Engineer: The target is the serine/threonine-protein kinase BtrW from Syntrophorhabdus.

Target sequence: MKIISTTVLPAKLEHLPTFIEAVTAAATHGGVDQKRLFNIELAMEEVLTNIMHYAYEGAEGDIRVVCRSDSQQWFTIEIIDNGKAFDMTAVPTPDLTGTLSERKIGGLGIHFVKTLTDNVLYRREGNRNILEMKISLVFSAVQ

Starting minibinder: MSYWEEKARARRALARVALYSMYEQAKELVKEYSEVREALDQLAAMVDEVERRFGDGELDDEMAERIARFYLKYHRLLLALEAR

Structure prediction before any mutation:
């Protein structure tokens, strides 16, 4: 897979638009169709907001976003930080049939990410959190 | 049901849950944080629109997208309140 873009900025909400603009530009260049660019924007906003809020707990730190494409099957987004270990993909699936008062609103974001991407994986490597999101470049006939 | 239809259906169901959860939470938070008033008014309007257009039925993709966008804005508001 070829690197399409790399963006490194401090983990601060003021940089959120710059990250999203870079990723959506990379996604377009990497072959993701226009209908799915909105999905990428939403997924990125949720993931980055969580990292910016929780990873460094007031200390300074960066986020690195690397976009890759094989131009055939996959566009991938890796989001890397050096904050405390936190696997956002391990948050339990919400009970969509339960009462609204029985669940916390803050736990819904990763589940939006899972519905907006084809795959999301978390790994910890040394002092790095790595979240990988994959978007298929193969057009579905369902549309 | 195809893989893509399952994802779209899950997204629409999740959006409905998120809308009502935000609405109920905002009704409680506005008692302590006046900053929530505008969000609460917008959520009430969206709940009314969902009930009028869809009742208990499945949302369309356009409405689910609007709710997801609002969720992200609302989540940022909550994080800002938590940091205070």
């Amino acid at each position: 897979m070829k690197i399409i873009s790399t963006t490194v900025l401090p983990a601060k909400l003021e940089h959120l638009p710059t990250f999203i603009e870079a990723v959506t530009a990379a996604a377009t260049h990497g072959g993701v169709d226009q209908k799915r660019l909105f999905n990428i924007e939403l997924a990125m906003e949720e993931v980055l907001t969580n990292i910016m809020h929780y990873a460094y707990e007031g200390a300074e730190g960066d986020i690195r976003v690397v976009c890759r494409s094989d131009s055939q099957q996959w566009f991938t987004i890796e989001i890397i930080d050096n904050g405390k270990a936190f696997d956002m993909t391990a948050v339990p699936t919400p009970d969509l049939t339960g009462t609204l008062s029985e669940r916390k609103i803050g736990g819904l974001g990763i589940h939006f990410v899972k519905t907006l991407t084809d795959n999301v994986l978390y790994r910890r490597e040394g002092n790095r959190n790595i979240l990988e999101m994959k978007i298929s470049l193969v057009f579905s006939a369902v549309q | 049901m195809s893989y893509w239809e399952e994802k779209a259906r899950a997204r629409r169901a999740l959006a409905r849950v998120a809308l009502y959860s935000m609405y109920e939470q905002a009704k409680e938070l506005v008692k302590e944080y006046s900053e929530v008033r505008e969000a609460l008014d917008q959520l009430a309007a969206m709940v009314d629109e969902v009930e009028r257009r869809f009742g208990d039925g499945e949302l369309d993709d356009e409405m689910a997208e609007r709710i997801a966008r609002f969720y992200l804005k609302y989540h940022r508001l909550l994080l800002a309140l938590e940091a205070r």

Analyst: Every structure and outcome here is a computed prediction; nothing is measured.

Engineer: The first round puts p.Glu65Asp and p.Leu79Met into the binder's third helix. In which direction do they push predicted binding?

Analyst: Nowhere; it stays about level. Neither version has a reliable placement on the target, so no contacts explain this. The start remains the working design.

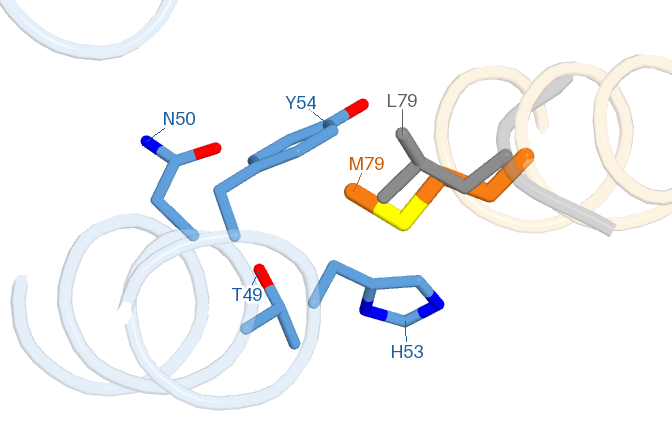
The p.Leu79Met site, with the old side chain gray, the new one orange, and target Thr49, Asn50, His53 and Tyr54 blue. Dashes in these pictures mark polar contacts in a single prediction; some don't hold up in repeat predictions, and the text doesn't count them.

Engineer: Is it correct to say that p.Glu65Trp with p.Tyr71Met, on the same helix, outperforms the working design?

Analyst: No, predicted performance is on par. The binder still has no dependable pose, and neither substitution is kept.

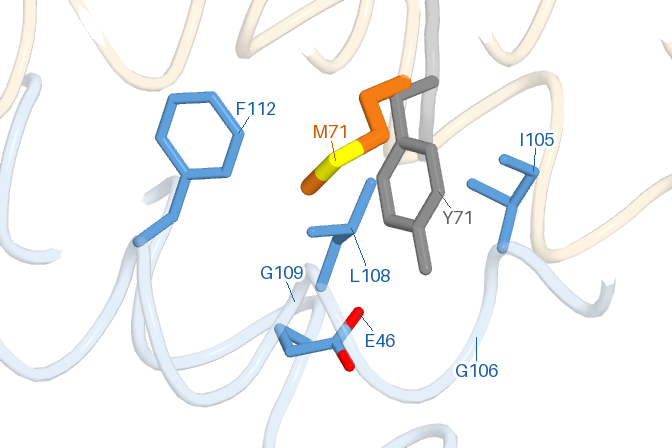
Binder p.Tyr71Met beside target Glu46, Ile105 and Phe112.

Engineer: Does a variant with p.Arg69Met and p.Leu79Gln, also in helix 3, bind less well?

Analyst: Yes, it is predicted to. Without a trustworthy pose before or after, the cause stays open.

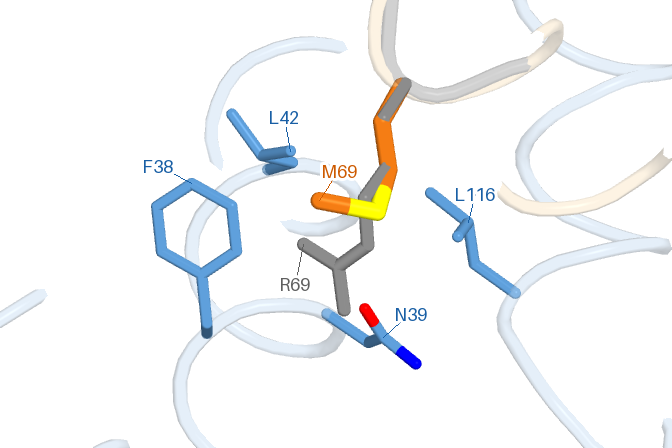
Binder p.Arg69Met near target Phe38, Asn39 and Leu42, with the old binder laid onto the new pose.

Engineer: Which way do p.His75Lys and p.Leu79Met, again in helix 3, move predicted binding?

Analyst: Upward, and this becomes the working design. The binder now has a defined pose: its Lys75 forms a salt bridge with target Glu46 and a hydrogen bond to target Asn50, while its Met79 rests against target Thr49 and His53. Lysine is longer than histidine and more reliably positive, which probably suits the acidic partner. Met79 brings no gain alongside Asp65 in the first round, hinting at the lysine, but neither substitution appears alone.

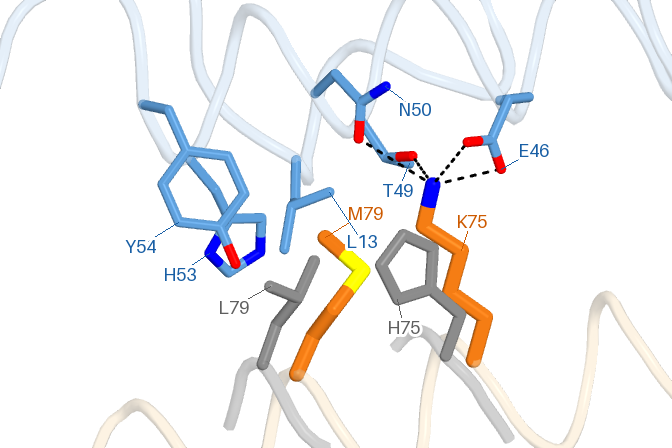
Binder p.His75Lys and p.Leu79Met with target Glu46, Thr49, Asn50 and His53.

Engineer: In helix 1, binder Trp4 lies against target Arg36, Asp118 and Phe139, and binder Gln25 against target Ile105. Do p.Trp4Arg and p.Gln25Leu outperform the working design?

Analyst: No, the prediction is on par, so both are dropped. Binder Leu25 still meets target Ile105, but Arg4 gives up the tryptophan's packing and sits near the target's similarly charged Arg36. Elsewhere, binder Arg11 gains contacts while Val17 and Tyr20 lose theirs, so the changes may cancel.

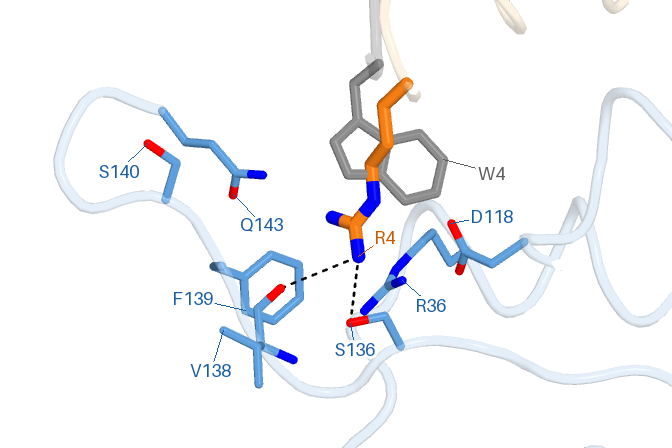
Binder p.Trp4Arg among target Arg36, Asp118 and Phe139.

Engineer: Binder Leu14 nestles against target His111 and Phe112, and binder Arg76 pairs with target Glu45. Do p.Leu14Thr and p.Arg76Glu make it bind less well?

Analyst: Yes, predicted binding weakens, and the pose becomes uncertain. Threonine offers the rings less nonpolar surface, and glutamate would face another negative charge. Either could be responsible.

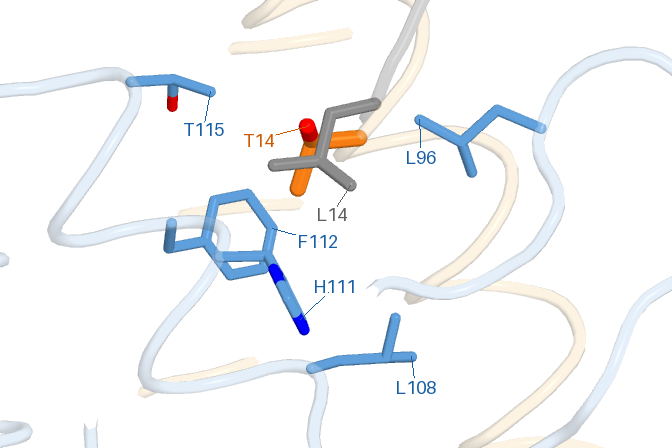
Binder p.Leu14Thr beside target His111, Phe112 and Thr115.

Engineer: Binder Ala18 touches target Phe112, and binder Arg69 leans on target Phe38. Where do p.Ala18Met and p.Arg69Phe push binding?

Analyst: Nowhere much in the prediction, and neither is kept. Met18 reaches target Leu108 as well as Phe112, and Phe69 lies on target Leu42. However, binder Tyr71 loses its hold on target Gly109 and Phe112, so the added bulk may just exchange some contacts for others.

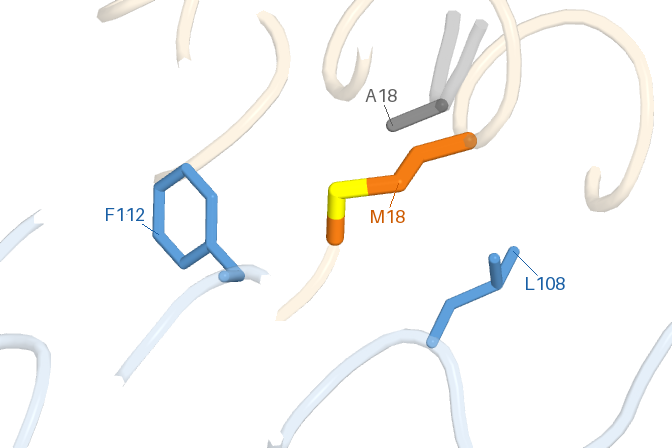
Binder p.Ala18Met with target Leu108 and Phe112.

Engineer: Next come p.Trp4Arg and p.Glu24Asp. Trp4 still covers target Arg36, Asp118 and Phe139, while Glu24, also in helix 1, has no steady partner. Does this pair outperform the working design?

Analyst: Yes, it is predicted to, and both carry forward. Arg4 remains near target Arg36, but now forms a salt bridge with target Asp118 and a hydrogen bond to the backbone of target Val138. Asp24 meets target Leu100. Binder Arg11 and Glu82 also gain hydrogen bonds, to target Thr115 and His53 respectively. These polar links may explain the gain, though Arg4 gives none when paired with Leu25, so it cannot take sole credit.

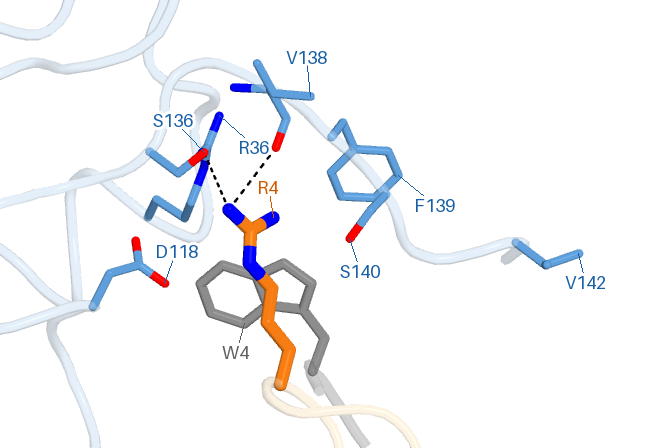
Binder p.Trp4Arg near target Arg36, Asp118 and Val138.

Engineer: Binder Glu65 rests on target Phe38, and binder Lys75 bonds with target Glu46 and Asn50. Is binding weaker with p.Glu65Trp and p.Lys75Tyr?

Analyst: Yes, as modelled. Trp65 keeps the contact with target Phe38, and Tyr75 settles against target Thr49, Ile105 and Gly106. The salt bridge is gone, though, and helix 1 loses contacts with target Leu100 and Arg103. The new packing apparently fails to compensate.

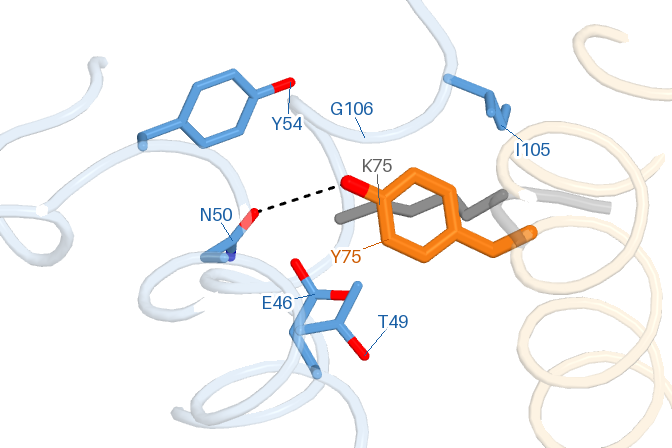
Binder p.Lys75Tyr among target Glu46, Thr49, Asn50 and Ile105.

Engineer: Binder Arg4 pairs with target Asp118. Binder Lys7 touches target Thr115 and hydrogen-bonds to the target backbone at Lys114 and Thr117. In which direction do p.Arg4Phe and p.Lys7Thr push predicted binding?

Analyst: Downward, leaving no reliable pose. Phenylalanine cannot form a salt bridge, and threonine is probably too short for those backbone bonds. An earlier working design docks with aromatic Trp4, which casts some suspicion on the loss of Lys7.

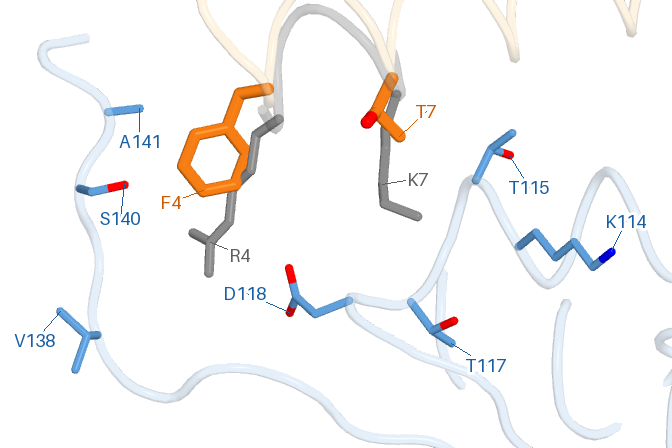
Binder p.Arg4Phe and p.Lys7Thr, laid onto the earlier design's pose, near target Lys114, Thr117 and Asp118.

Engineer: Binder Leu14 sits on target His111 and Phe112, and binder Asp24 on target Leu100. Do p.Leu14Arg and p.Asp24Asn outperform the working design?

Analyst: No, the variant is predicted to underperform, and its placement is uncertain. Putting a charge into leucine's largely nonpolar setting is a plausible cost. Both replacements of Leu14 fare poorly, although each comes with a second substitution.

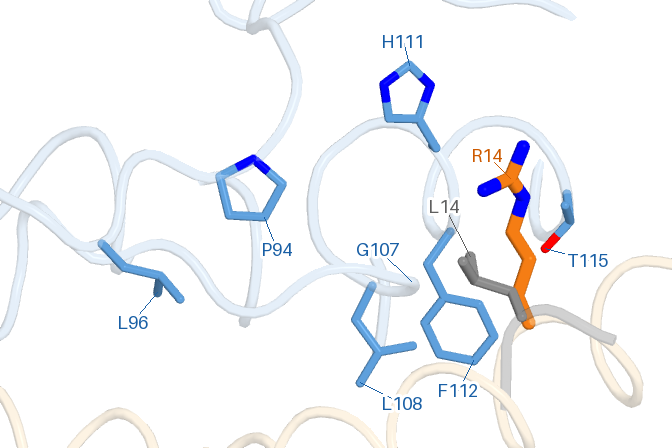
Binder p.Leu14Arg amid target Leu96, Leu108, His111 and Phe112.

Engineer: With Asp24 on target Leu100 and Arg69 on target Phe38, does the design bind less well after p.Asp24Glu and p.Arg69Leu?

Analyst: Yes, far less well in the prediction, with no settled pose. The contacts don't explain so large a drop: earlier designs dock with Glu24, one of them with nonpolar Phe69 too.

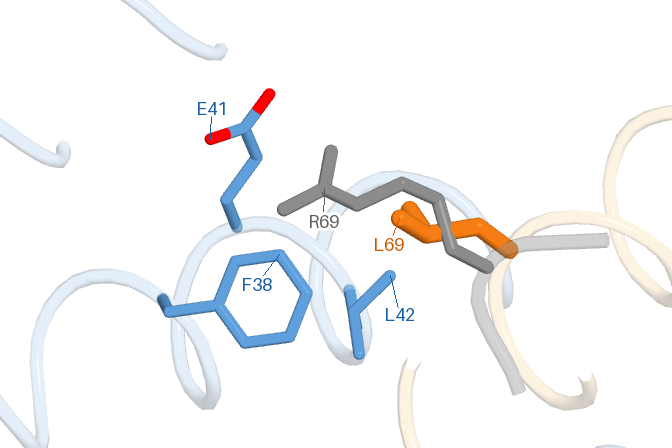
Binder p.Arg69Leu beside target Phe38, Glu41 and Leu42.

Engineer: Binder Ala13 only grazes target Leu96, while Arg69 still leans on target Phe38. Which way do p.Ala13Tyr and p.Arg69Met move binding?

Analyst: Downward, by the computation, and the pose is again unreliable. Tyrosine might crowd its neighbours, or arginine's charge might matter near target Glu41, though the tolerated Phe69 argues against a strict need for charge.

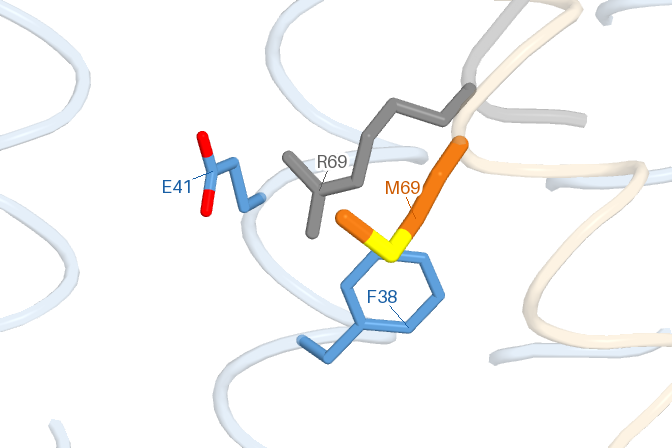
Binder p.Arg69Met with target Phe38 and Glu41.

Engineer: Binder Glu65 touches target Phe38, and binder Glu82 hydrogen-bonds to target His53. Is it correct that p.Glu65Thr with p.Glu82Gln outperforms the working design?

Analyst: No, it is expected to underperform. Neither new residue holds a steady contact, and binder Asp24 leaves target Leu100. Threonine may lack the reach, and neutral glutamine may be a weaker partner for histidine.

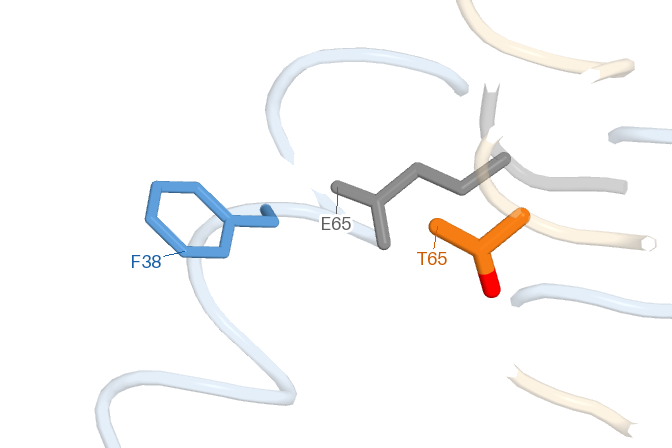
Binder p.Glu65Thr near target Phe38.

Engineer: Binder Lys7 holds the target backbone at Lys114 and Thr117, and binder Ala10 brushes target Thr115. Do p.Lys7Ala and p.Ala10Gln weaken binding?

Analyst: Yes, in the prediction. Both new residues merely skim target Thr115, and binder Asp24 and Ala68 lose contacts. Alanine's side chain cannot donate hydrogen bonds to backbone carbonyls, so this again suggests that lysine's length and amino group matter.

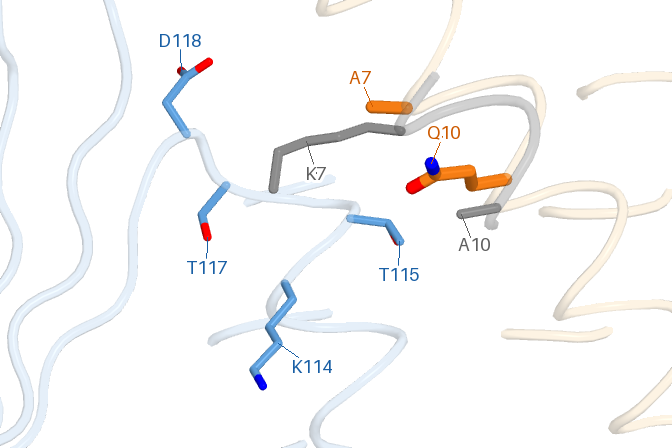
Binder p.Lys7Ala and p.Ala10Gln beside target Lys114, Thr115 and Thr117.

Engineer: Ala13 grazes target Leu96, and Lys75 bonds with target Glu46 and Asn50. Where do p.Ala13Ile and p.Lys75Met push predicted binding?

Analyst: Downward. Ile13 finds no steady partner, and Met75 hardly reaches target Gly106. Methionine is nearly as long as lysine but uncharged, so, as with Tyr75, the missing salt bridge is a likely contributor.

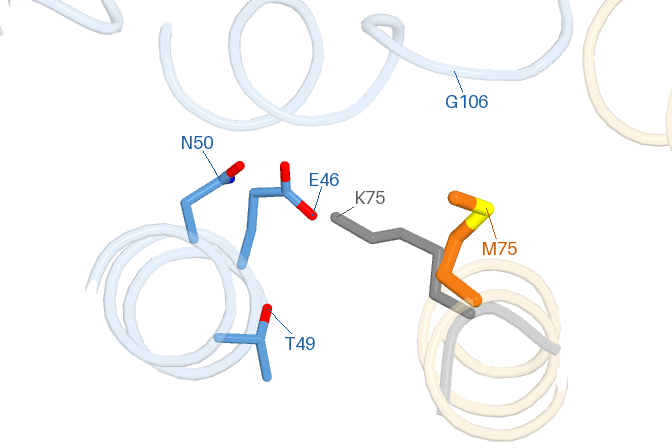
Binder p.Lys75Met among target Glu46, Asn50 and Gly106.

Engineer: Binder Ser21 lightly touches the target loop at Arg103, Lys104 and Ile105, and binder Met79 lies on target Thr49 and His53. Do p.Ser21Ala and p.Met79Arg outperform the working design?

Analyst: Yes, by a large predicted margin, and both are kept. Ala21 tucks against target Lys104 and Ile105, while Arg79 lies along target Leu13 and forms a salt bridge with target Glu45. Helix 3 contacts shift too: binder Ala68 and Leu72 meet target Phe38 as Glu65 leaves it, and binder Tyr71 gains target Leu42. A methyl group probably suits the loop better than a hydroxyl, and arginine complements the acidic helix, but their contributions cannot be separated.

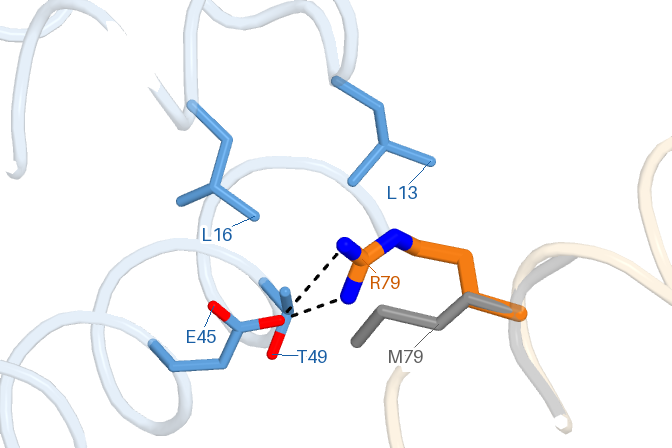
Binder p.Met79Arg near target Leu13, Glu45 and Thr49, with the old binder laid onto the new pose.

Engineer: Which design is best overall?

Analyst: That one, which is predicted to bind far better than the start and has a confident interface. Relative to the start, it carries p.Trp4Arg, p.Ser21Ala, p.Glu24Asp, p.His75Lys and p.Leu79Arg.

Final sequence: MSYREEKARARRALARVALYAMYDQAKELVKEYSEVREALDQLAAMVDEVERRFGDGELDDEMAERIARFYLKYKRLLRALEAR

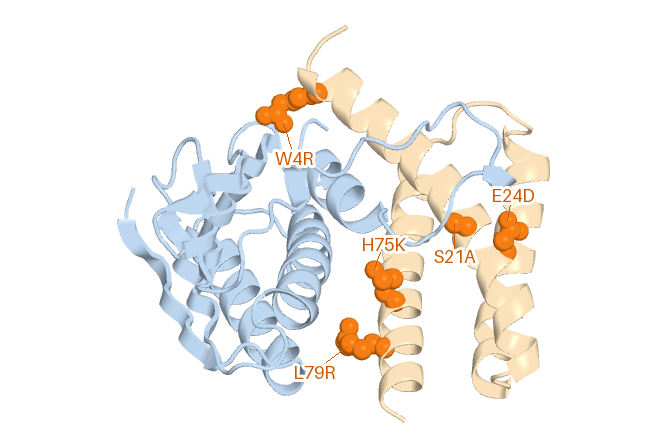
The whole final complex, with the target pale blue, the binder pale orange, and side chains that differ from the start as orange spheres.

Engineer: What does this target want from a binder?

Analyst: The predictions favor long, positive side chains on helix 3, facing the target's acidic helix: Lys75 for target Glu46, Arg76 for target Glu41 and Glu45, and Arg79 for target Glu45. Beside them, binder Ala68, Arg69, Tyr71 and Leu72 cover the patch around target Phe38 and Leu42.

On helix 1, they favor nonpolar Leu14 against target His111 and Phe112, and small Ala21 against target Lys104 and Ile105. Long hydrogen-bond donors, binder Lys7 and Arg11, reach the target backbone around Thr115. Binder position 4 accommodates tryptophan or arginine, and Asp24 ends without a steady contact.

They disfavor variants that remove the positive charge at binder position 75 or 76, shorten Lys7, or make Leu14 polar. Variants with leucine or methionine at 69, or a bulkier residue at 13, also fare worse, for less clear reasons. Because the substitutions come in pairs, each single-position preference remains an inference.